# Fitting a minibinder to a helical phage protein

How can a small protein cover exposed hydrophobic side chains while also satisfying the polar and charged groups among them? That is the problem on this phage protein from an unclassified Ferrovum, whose mostly helical site mixes phenylalanine and leucine with serine, threonine, arginine and glutamate.

Target sequence, possibly one domain of the protein: MTKLNKQEQAQFLLDAVDHLKSETDKHEHINGAFRGLVYSVVETLGQLVGDPELPQHMKSGIEGALEVAREIQHTISHH

Starting binder, with three helices: SREELIKLLRILLNRKEEKKEYKKEKVKKASKEEKEKLKEELEEVIEGYKKLIKIFKDDEEVKSILEEILNIYEEIYEVLIKNL

In silico complex, binder last:
Amino acid sequence: MTKLNKQEQAQFLLDAVDHLKSETDKHEHINGAFRGLVYSVVETLGQLVGDPELPQHMKSGIEGALEVAREIQHTISHH
Amino acid sequence: SREELIKLLRILLNRKEEKKEYKKEKVKKASKEEKEKLKEELEEVIEGYKKLIKIFKDDEEVKSILEEILNIYEEIYEVLIKNL
């Protein structure tokens, strides 16, 4: 198992948000199964924004990704 | 892709393992209102992961990582229920 540093984790989370956005835009993949995964991504991004080990040049990108992830979460959770 | 999903899940798992005990302590100290909100959120998260595990039932590597993440959320949920 390769352990990723904070910059590498942040980059994968940025990429993951882009993929999740693409999947939710297809509509056929929006269901309860993604709810847990999106929740985990939102929670992790929120923790990372406040992490002092996060390189400062990545902070605004992570904040943007958090905003997108919360929008995805809201889309999946609507009635 | 599958490779990207596995990398995401491993990142999520590592972060959840690192923060598990802190989250358990935070749940114990949460207000009644915060506990009730968190209970609803965790139930949805746990249900979601169970559905994902069924979807990936034939992919042992993905399924295993999902089960480890689910277990962490279930441990936190148990602490929450015991402290409602």
């Amino acid at each position: 198992m390769t352990k990723l540093n904070k910059q590498e984790q942040a980059q994968f989370l940025l990429d993951a948000v882009d993929h999740l956005k693409s999947e939710t835009d297809k509509h056929e993949h929006i269901n309860g199964a993604f709810r847990g995964l999106v929740y985990s991504v939102v929670e992790t991004l929120g923790q990372l924004v406040g992490d002092p080990e996060l390189p400062q040049h990545m902070k605004s990108g992570i904040e943007g990704a958090l905003e997108v992830a919360r929008e995805i979460q809201h889309t999946i959770s609507h009635h | 892709s599958r490779e990207e999903l596995i990398k995401l899940l491993r990142i999520l798992l590592n972060r959840k393992e690192e923060k598990k005990e802190y989250k358990k302590e935070k749940v114990k100290k949460a207000s009644k209102e915060e506990k009730e909100k968190l209970k609803e959120e965790l139930e949805e998260v746990i249900e979601g992961y169970k559905k994902l595990i069924k979807i990936f039932k034939d992919d042992e590597e993905v399924k295993s990582i999902l089960e480890e993440i689910l277990n962490i959320y279930e441990e936190i949920y148990e602490v929450l229920i015991k402290n409602l």

All structures and changes in binding here come from computation, not experiment. Each step mutates the reference, meaning the best design so far, and is compared with it. Mutations are always in the binder.

## The central helical face

### Step 1: What does L8Y+I11T do in helix 1?

Prediction: The pair weakens binding. Binder L8 lies against target A16 and L37, and I11 against target L4 and F12. Adding hydroxyls and bulk may disturb this hydrophobic patch, but the mutant has no reliable placement to inspect.

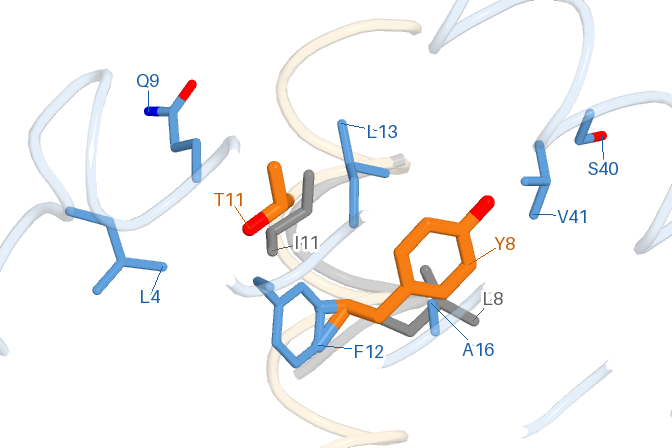
L8Y+I11T near target F12 and A16, with old side chains gray, new ones orange and target residues blue. Here and below, any dashes link polar atoms that lie close in one sampled model; the text follows the consensus of the predictions, so the two can differ.

### Step 2: How does R15D+K51E fare?

Prediction: Computed binding goes up sharply, making this the reference. In helix 1, R15 pairs with target D51 but sits near the like charge of target K6. Aspartate gives up both and hydrogen-bonds to target T44. In helix 2, E51 keeps contact with target A33, while binder E44 gains a salt bridge to target R35. Either charge reversal could be responsible.

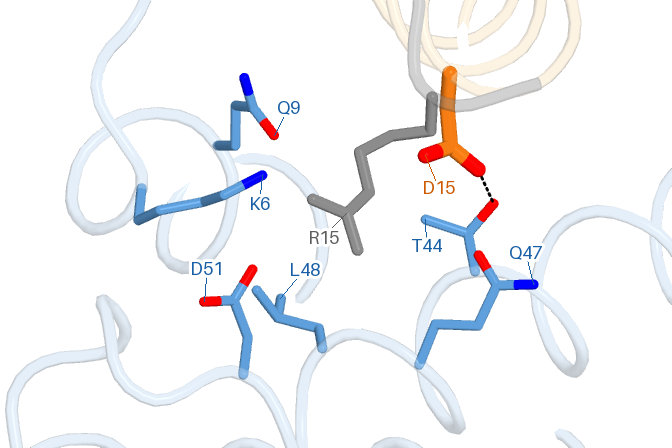
R15D with target K6, T44 and D51.

### Step 3: What about D15T+E41I?

Prediction: The pair is strongly deleterious. T15 still touches target T44 and, on helix 2, I41 still touches target Y39, but both hydrogen bonds disappear. Packing alone apparently fails to replace the carboxylates.

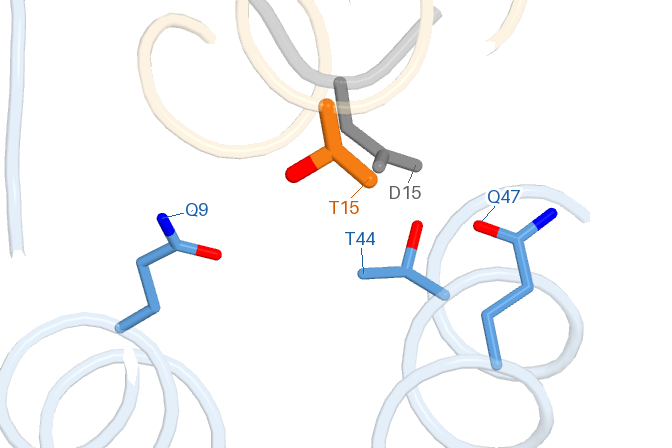
D15T beside target T44 and Q47.

### Step 4: What follows from D15Y+Y49F?

Prediction: Binding weakens. Y15 reaches target K6 and L48 but loses the hydrogen bond to target T44. On helix 2, F49 lacks the hydroxyl that bonds to target S40. The new contacts seem not to repay the losses.

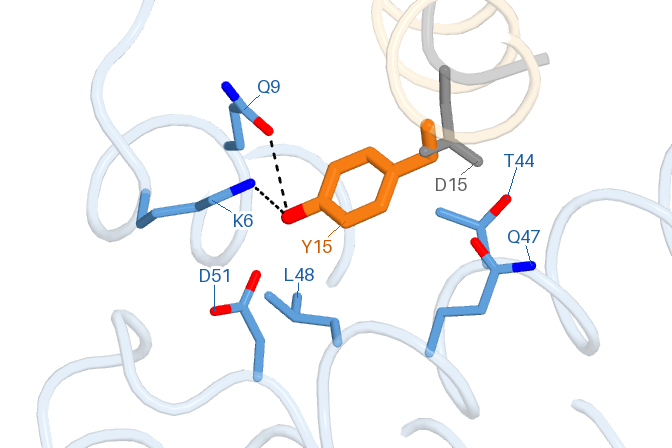
D15Y among target K6, T44 and L48.

### Step 5: How does helix 2 take E44A+V45L+Y49F+L52F?

Prediction: The effect is strongly negative, and no dependable complex emerges. Alanine cannot keep the salt bridge to target R35, and larger residues at 45 and 52 may crowd target G36 and A33. The individual effects cannot be separated.

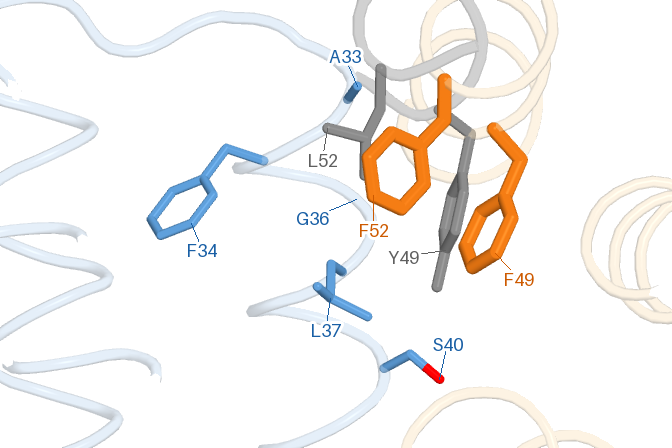
L52F+Y49F near target A33, G36 and S40.

## The edges of the site

### Step 6: What does E4I+N14Q change?

Prediction: The pair is beneficial and enters the reference. In the opening loop, I4 trades a hydrogen bond to target H19 for packing against target F12, A16 and H19. On helix 1, N14 has no stable contact, whereas the longer glutamine touches target K3 and bonds to the backbone of target L4. Both plausibly extend the interface.

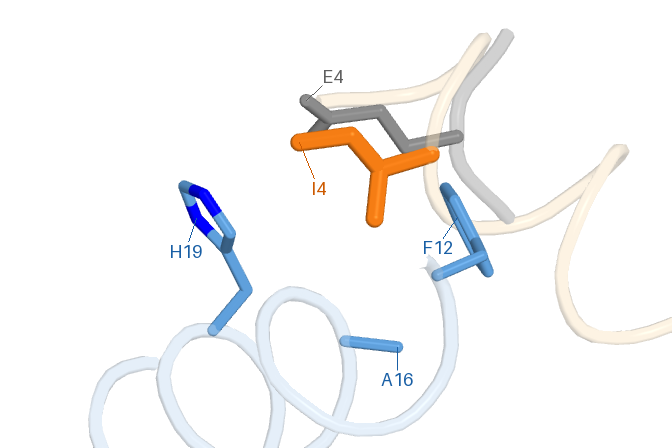
E4I against target F12, A16 and H19.

### Step 7: And R10K+E51I?

Prediction: Computed binding goes down. Position 10 touches target M1 either way. I51 stays against target A33 but loses the glutamate's salt bridge to target R35, and binder E44 loses its own. Leaving that arginine unpaired may contribute.

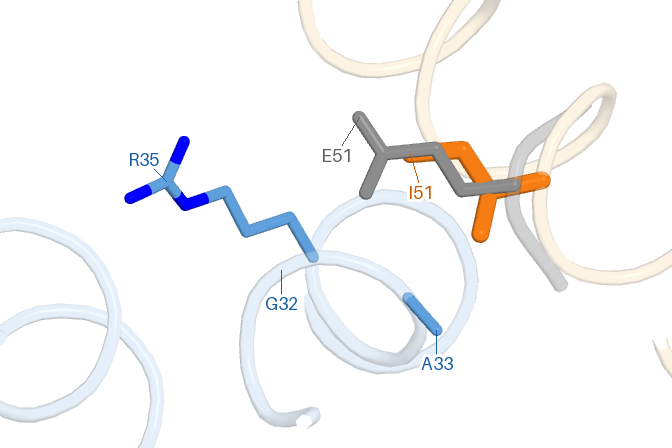
E51I near target A33 and R35.

### Step 8: What comes of R10M+D15H+L38K+V45L?

Prediction: This is expected to be a much weaker binder. H15 hydrogen-bonds to target Q47 instead of T44, and binder K19 loses its hold on that glutamine. M10 and L45 keep their partners, while position 38, on helix 2, remains peripheral. The rearranged polar contacts are one possible cause.

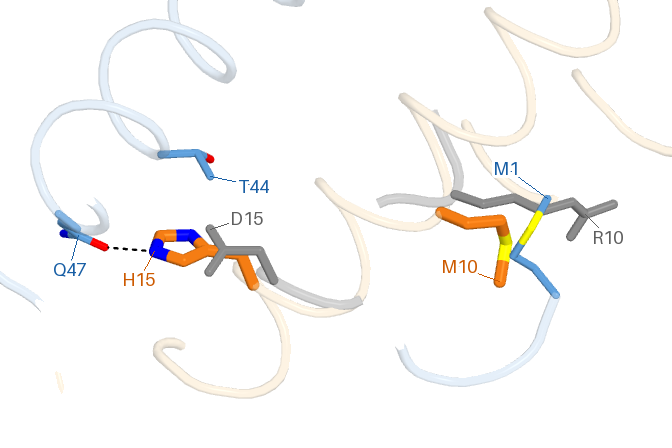
D15H+R10M with target M1, T44 and Q47.

### Step 9: How does I4L+Y49S perform?

Prediction: Binding weakens greatly, and the binder's placement becomes uncertain. Leucine changes the shape presented to target F12, A16 and H19. Serine removes the ring covering target G36 and L37, the more drastic change and perhaps the costlier.

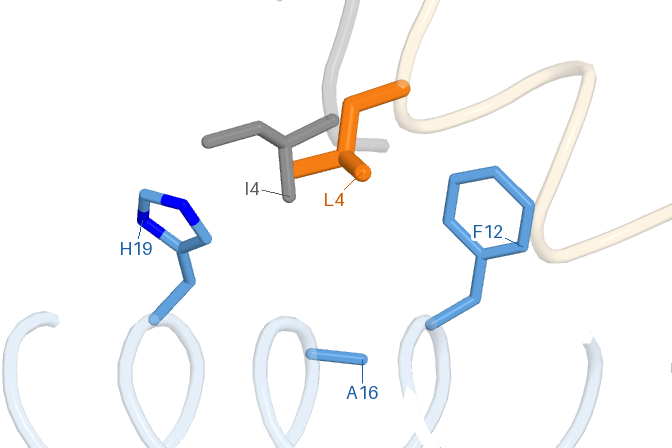
I4L near target F12, A16 and H19.

### Step 10: What is the effect of L8F+R10Y+K19E+I55V?

Prediction: It is strongly negative. F8 touches target L37 instead of F12, and Y10 remains against target M1. E19 loses the lysine's hydrogen bond to target Q47, and V55 loses contact with target I30. Binder Q14 also loses its backbone bond, suggesting that helix 1 sits less well.

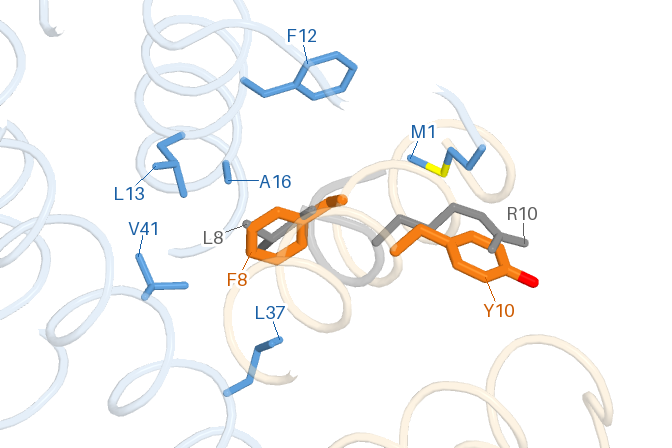
L8F+R10Y with target M1, F12 and L37.

## The polar stretch from target S40 to Q47, and its surroundings

### Step 11: What does S1M+K16N bring?

Prediction: The pair is deleterious. Position 1 only grazes the target either way. On helix 1, K16 forms a salt bridge with target E43 and hydrogen bonds with target T44 and the S40 backbone. The shorter, neutral asparagine makes none of these, which probably explains the decline.

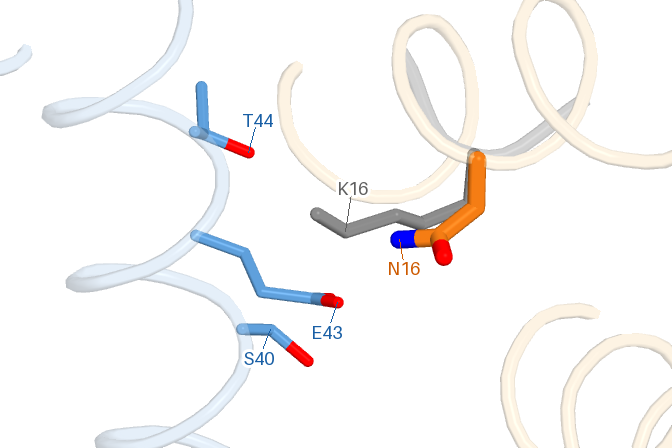
K16N facing target S40, E43 and T44.

### Step 12: What happens with I11A+L84M?

Prediction: Binding strengthens, and both mutations are kept. A11 gives up target L4 but still touches target Q9 and F12, adding a backbone hydrogen bond to Q9. Binder L8 gains target L13 and L37. Position 84 has no lasting contact, so a closer fit around the small alanine is the likelier cause.

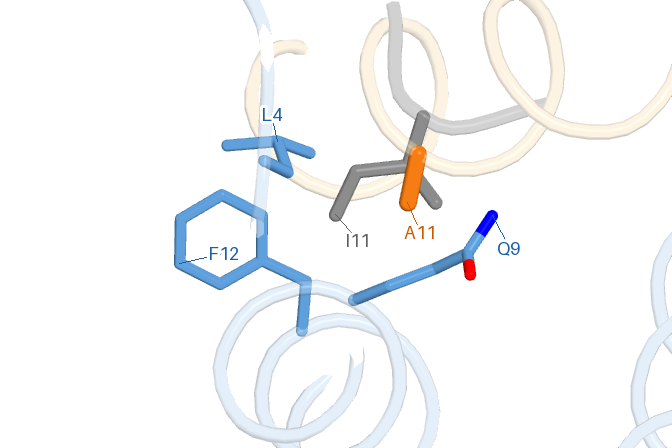
I11A beside target L4, Q9 and F12.

### Step 13: How does L5D+K19N+E44I+Y49F compare?

Prediction: The effect is positive, and all four join the reference. D5 is off the interface, and N19 only brushes target Q47. I44 replaces a salt bridge with packing on target R35, while F49 rests on target S40 without a hydrogen bond. Binder I4 shifts to target L37, and K16 regains a bond to the S40 backbone lost in step 12. These mixed changes offer no single explanation, but Y49F is evidently tolerated here.

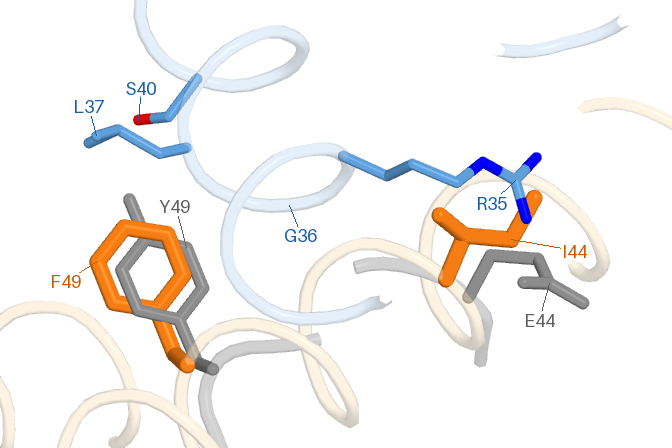
Y49F+E44I near target R35, G36 and S40.

### Step 14: Does L12I+E68K matter?

Prediction: The pair is roughly neutral and is not kept. L12 packs against target S40, V41 and T44, which isoleucine only skims. Position 68, on helix 3, faces no target residue steadily. Several hydrogen bonds vanish, including binder D15's to target T44, so contacts do not explain the tie.

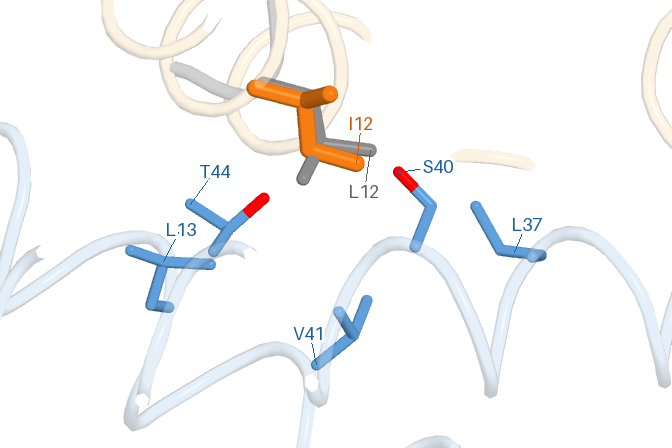
L12I beside target S40, V41 and T44.

## The target's N-terminal loop and neighbouring helices

### Step 15: What results from Q14F+K23M+L52V+Y73S?

Prediction: Computed binding falls steeply, with no trustworthy arrangement. The replaced residues include Q14, bonded to the target L4 backbone, K23, paired with target E43, and helix 3's Y73, bonded to target S40 and E43. L52 covers target A33. Removing so many polar partners together may be too much.

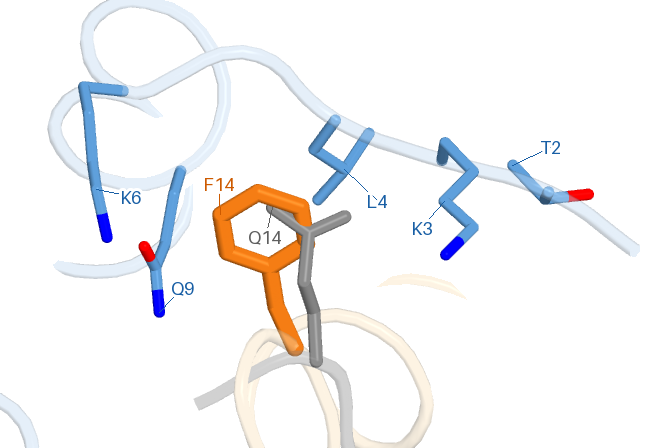
Q14F near target K3 and L4.

### Step 16: Where does K7N+L12I lead?

Prediction: Binding is about unchanged, so the reference stays. N7 touches target F12 as lysine does. I12 again sits loosely, and binder D15 again loses its bond to target T44. A new hydrogen bond from binder K23 to target Q47 may help compensate.

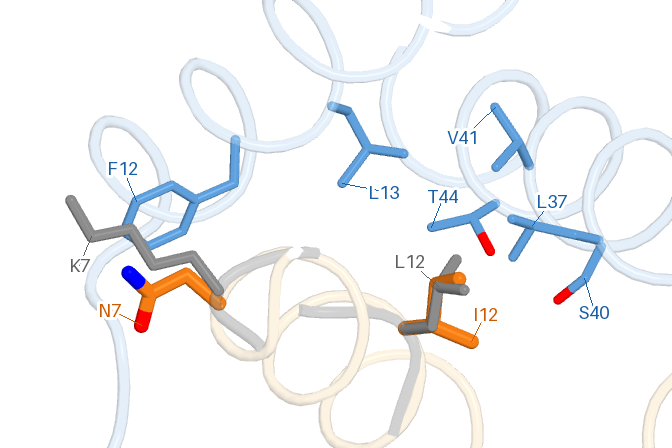
L12I+K7N with target F12, V41 and T44.

### Step 17: How does E18S+I44V+L52K+I55K turn out?

Prediction: The combination is strongly deleterious. Position 18, on helix 1, loses its salt bridge to target K6 and ends up near target N31 and A33, indicating a different pose. Positions 44, 52 and 55 lose steady contact. Lysines probably suit the nonpolar surface around target A33 poorly.

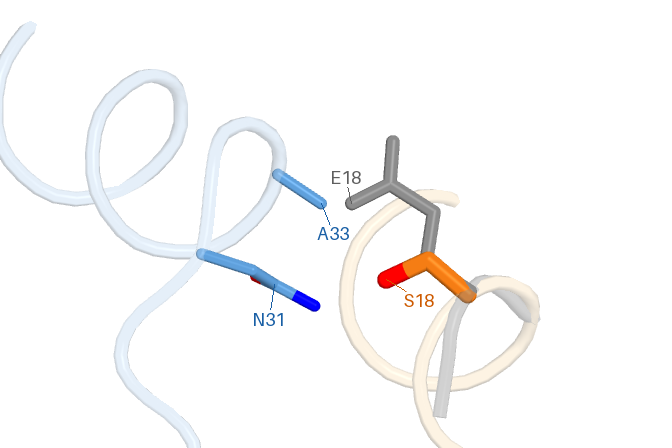
E18S near target N31 and A33, with the old binder laid onto the new pose.

## What this target wants from a binder

The best design comes from step 13 and carries R15D+K51E, E4I+N14Q, I11A+L84M and L5D+K19N+E44I+Y49F. It is expected to be a much stronger binder than the start, and its interface is modelled with confidence.

Final sequence: SREIDIKLLRALLQDKEENKEYKKEKVKKASKEEKEKLKEELEIVIEGFKELIKIFKDDEEVKSILEEILNIYEEIYEVLIKNM

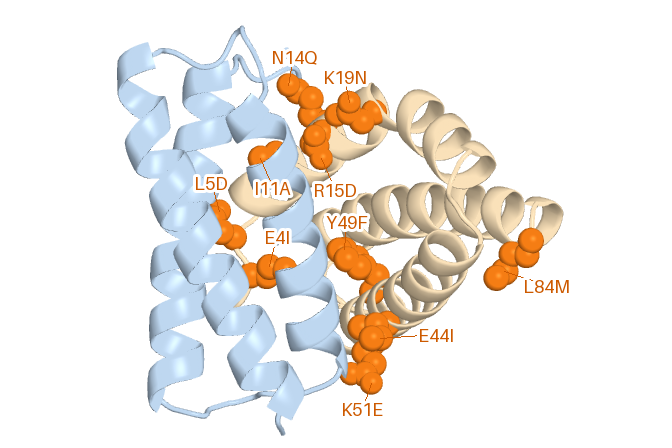
The final complex, with the target pale blue, the binder pale orange and side chains that differ from the start as orange spheres.

The predictions favor a compact aliphatic face on binder helix 1: I4, L8, A11 and L12 against target F12, L13, A16, L37 and V41. Isoleucine is tolerated at 12.

Around it, they favor polar side chains with matching reach. Binder Q14 meets the target L4 backbone, D15 meets target T44, and E18 pairs with target K6. Binder K16, K23 and Y73 surround target E43. On helix 2, the favored pattern is E41 at target Y39, nonpolar I44, V45 and L52 along target A33 to Y39, an aromatic ring at 49 and glutamate at 51.

The predictions disfavor designs with rings at binder positions 8 or 15, a short neutral residue at 16, serine at 49, or lysines at 52 and 55. Every step combines mutations, so these single-position preferences remain inferences.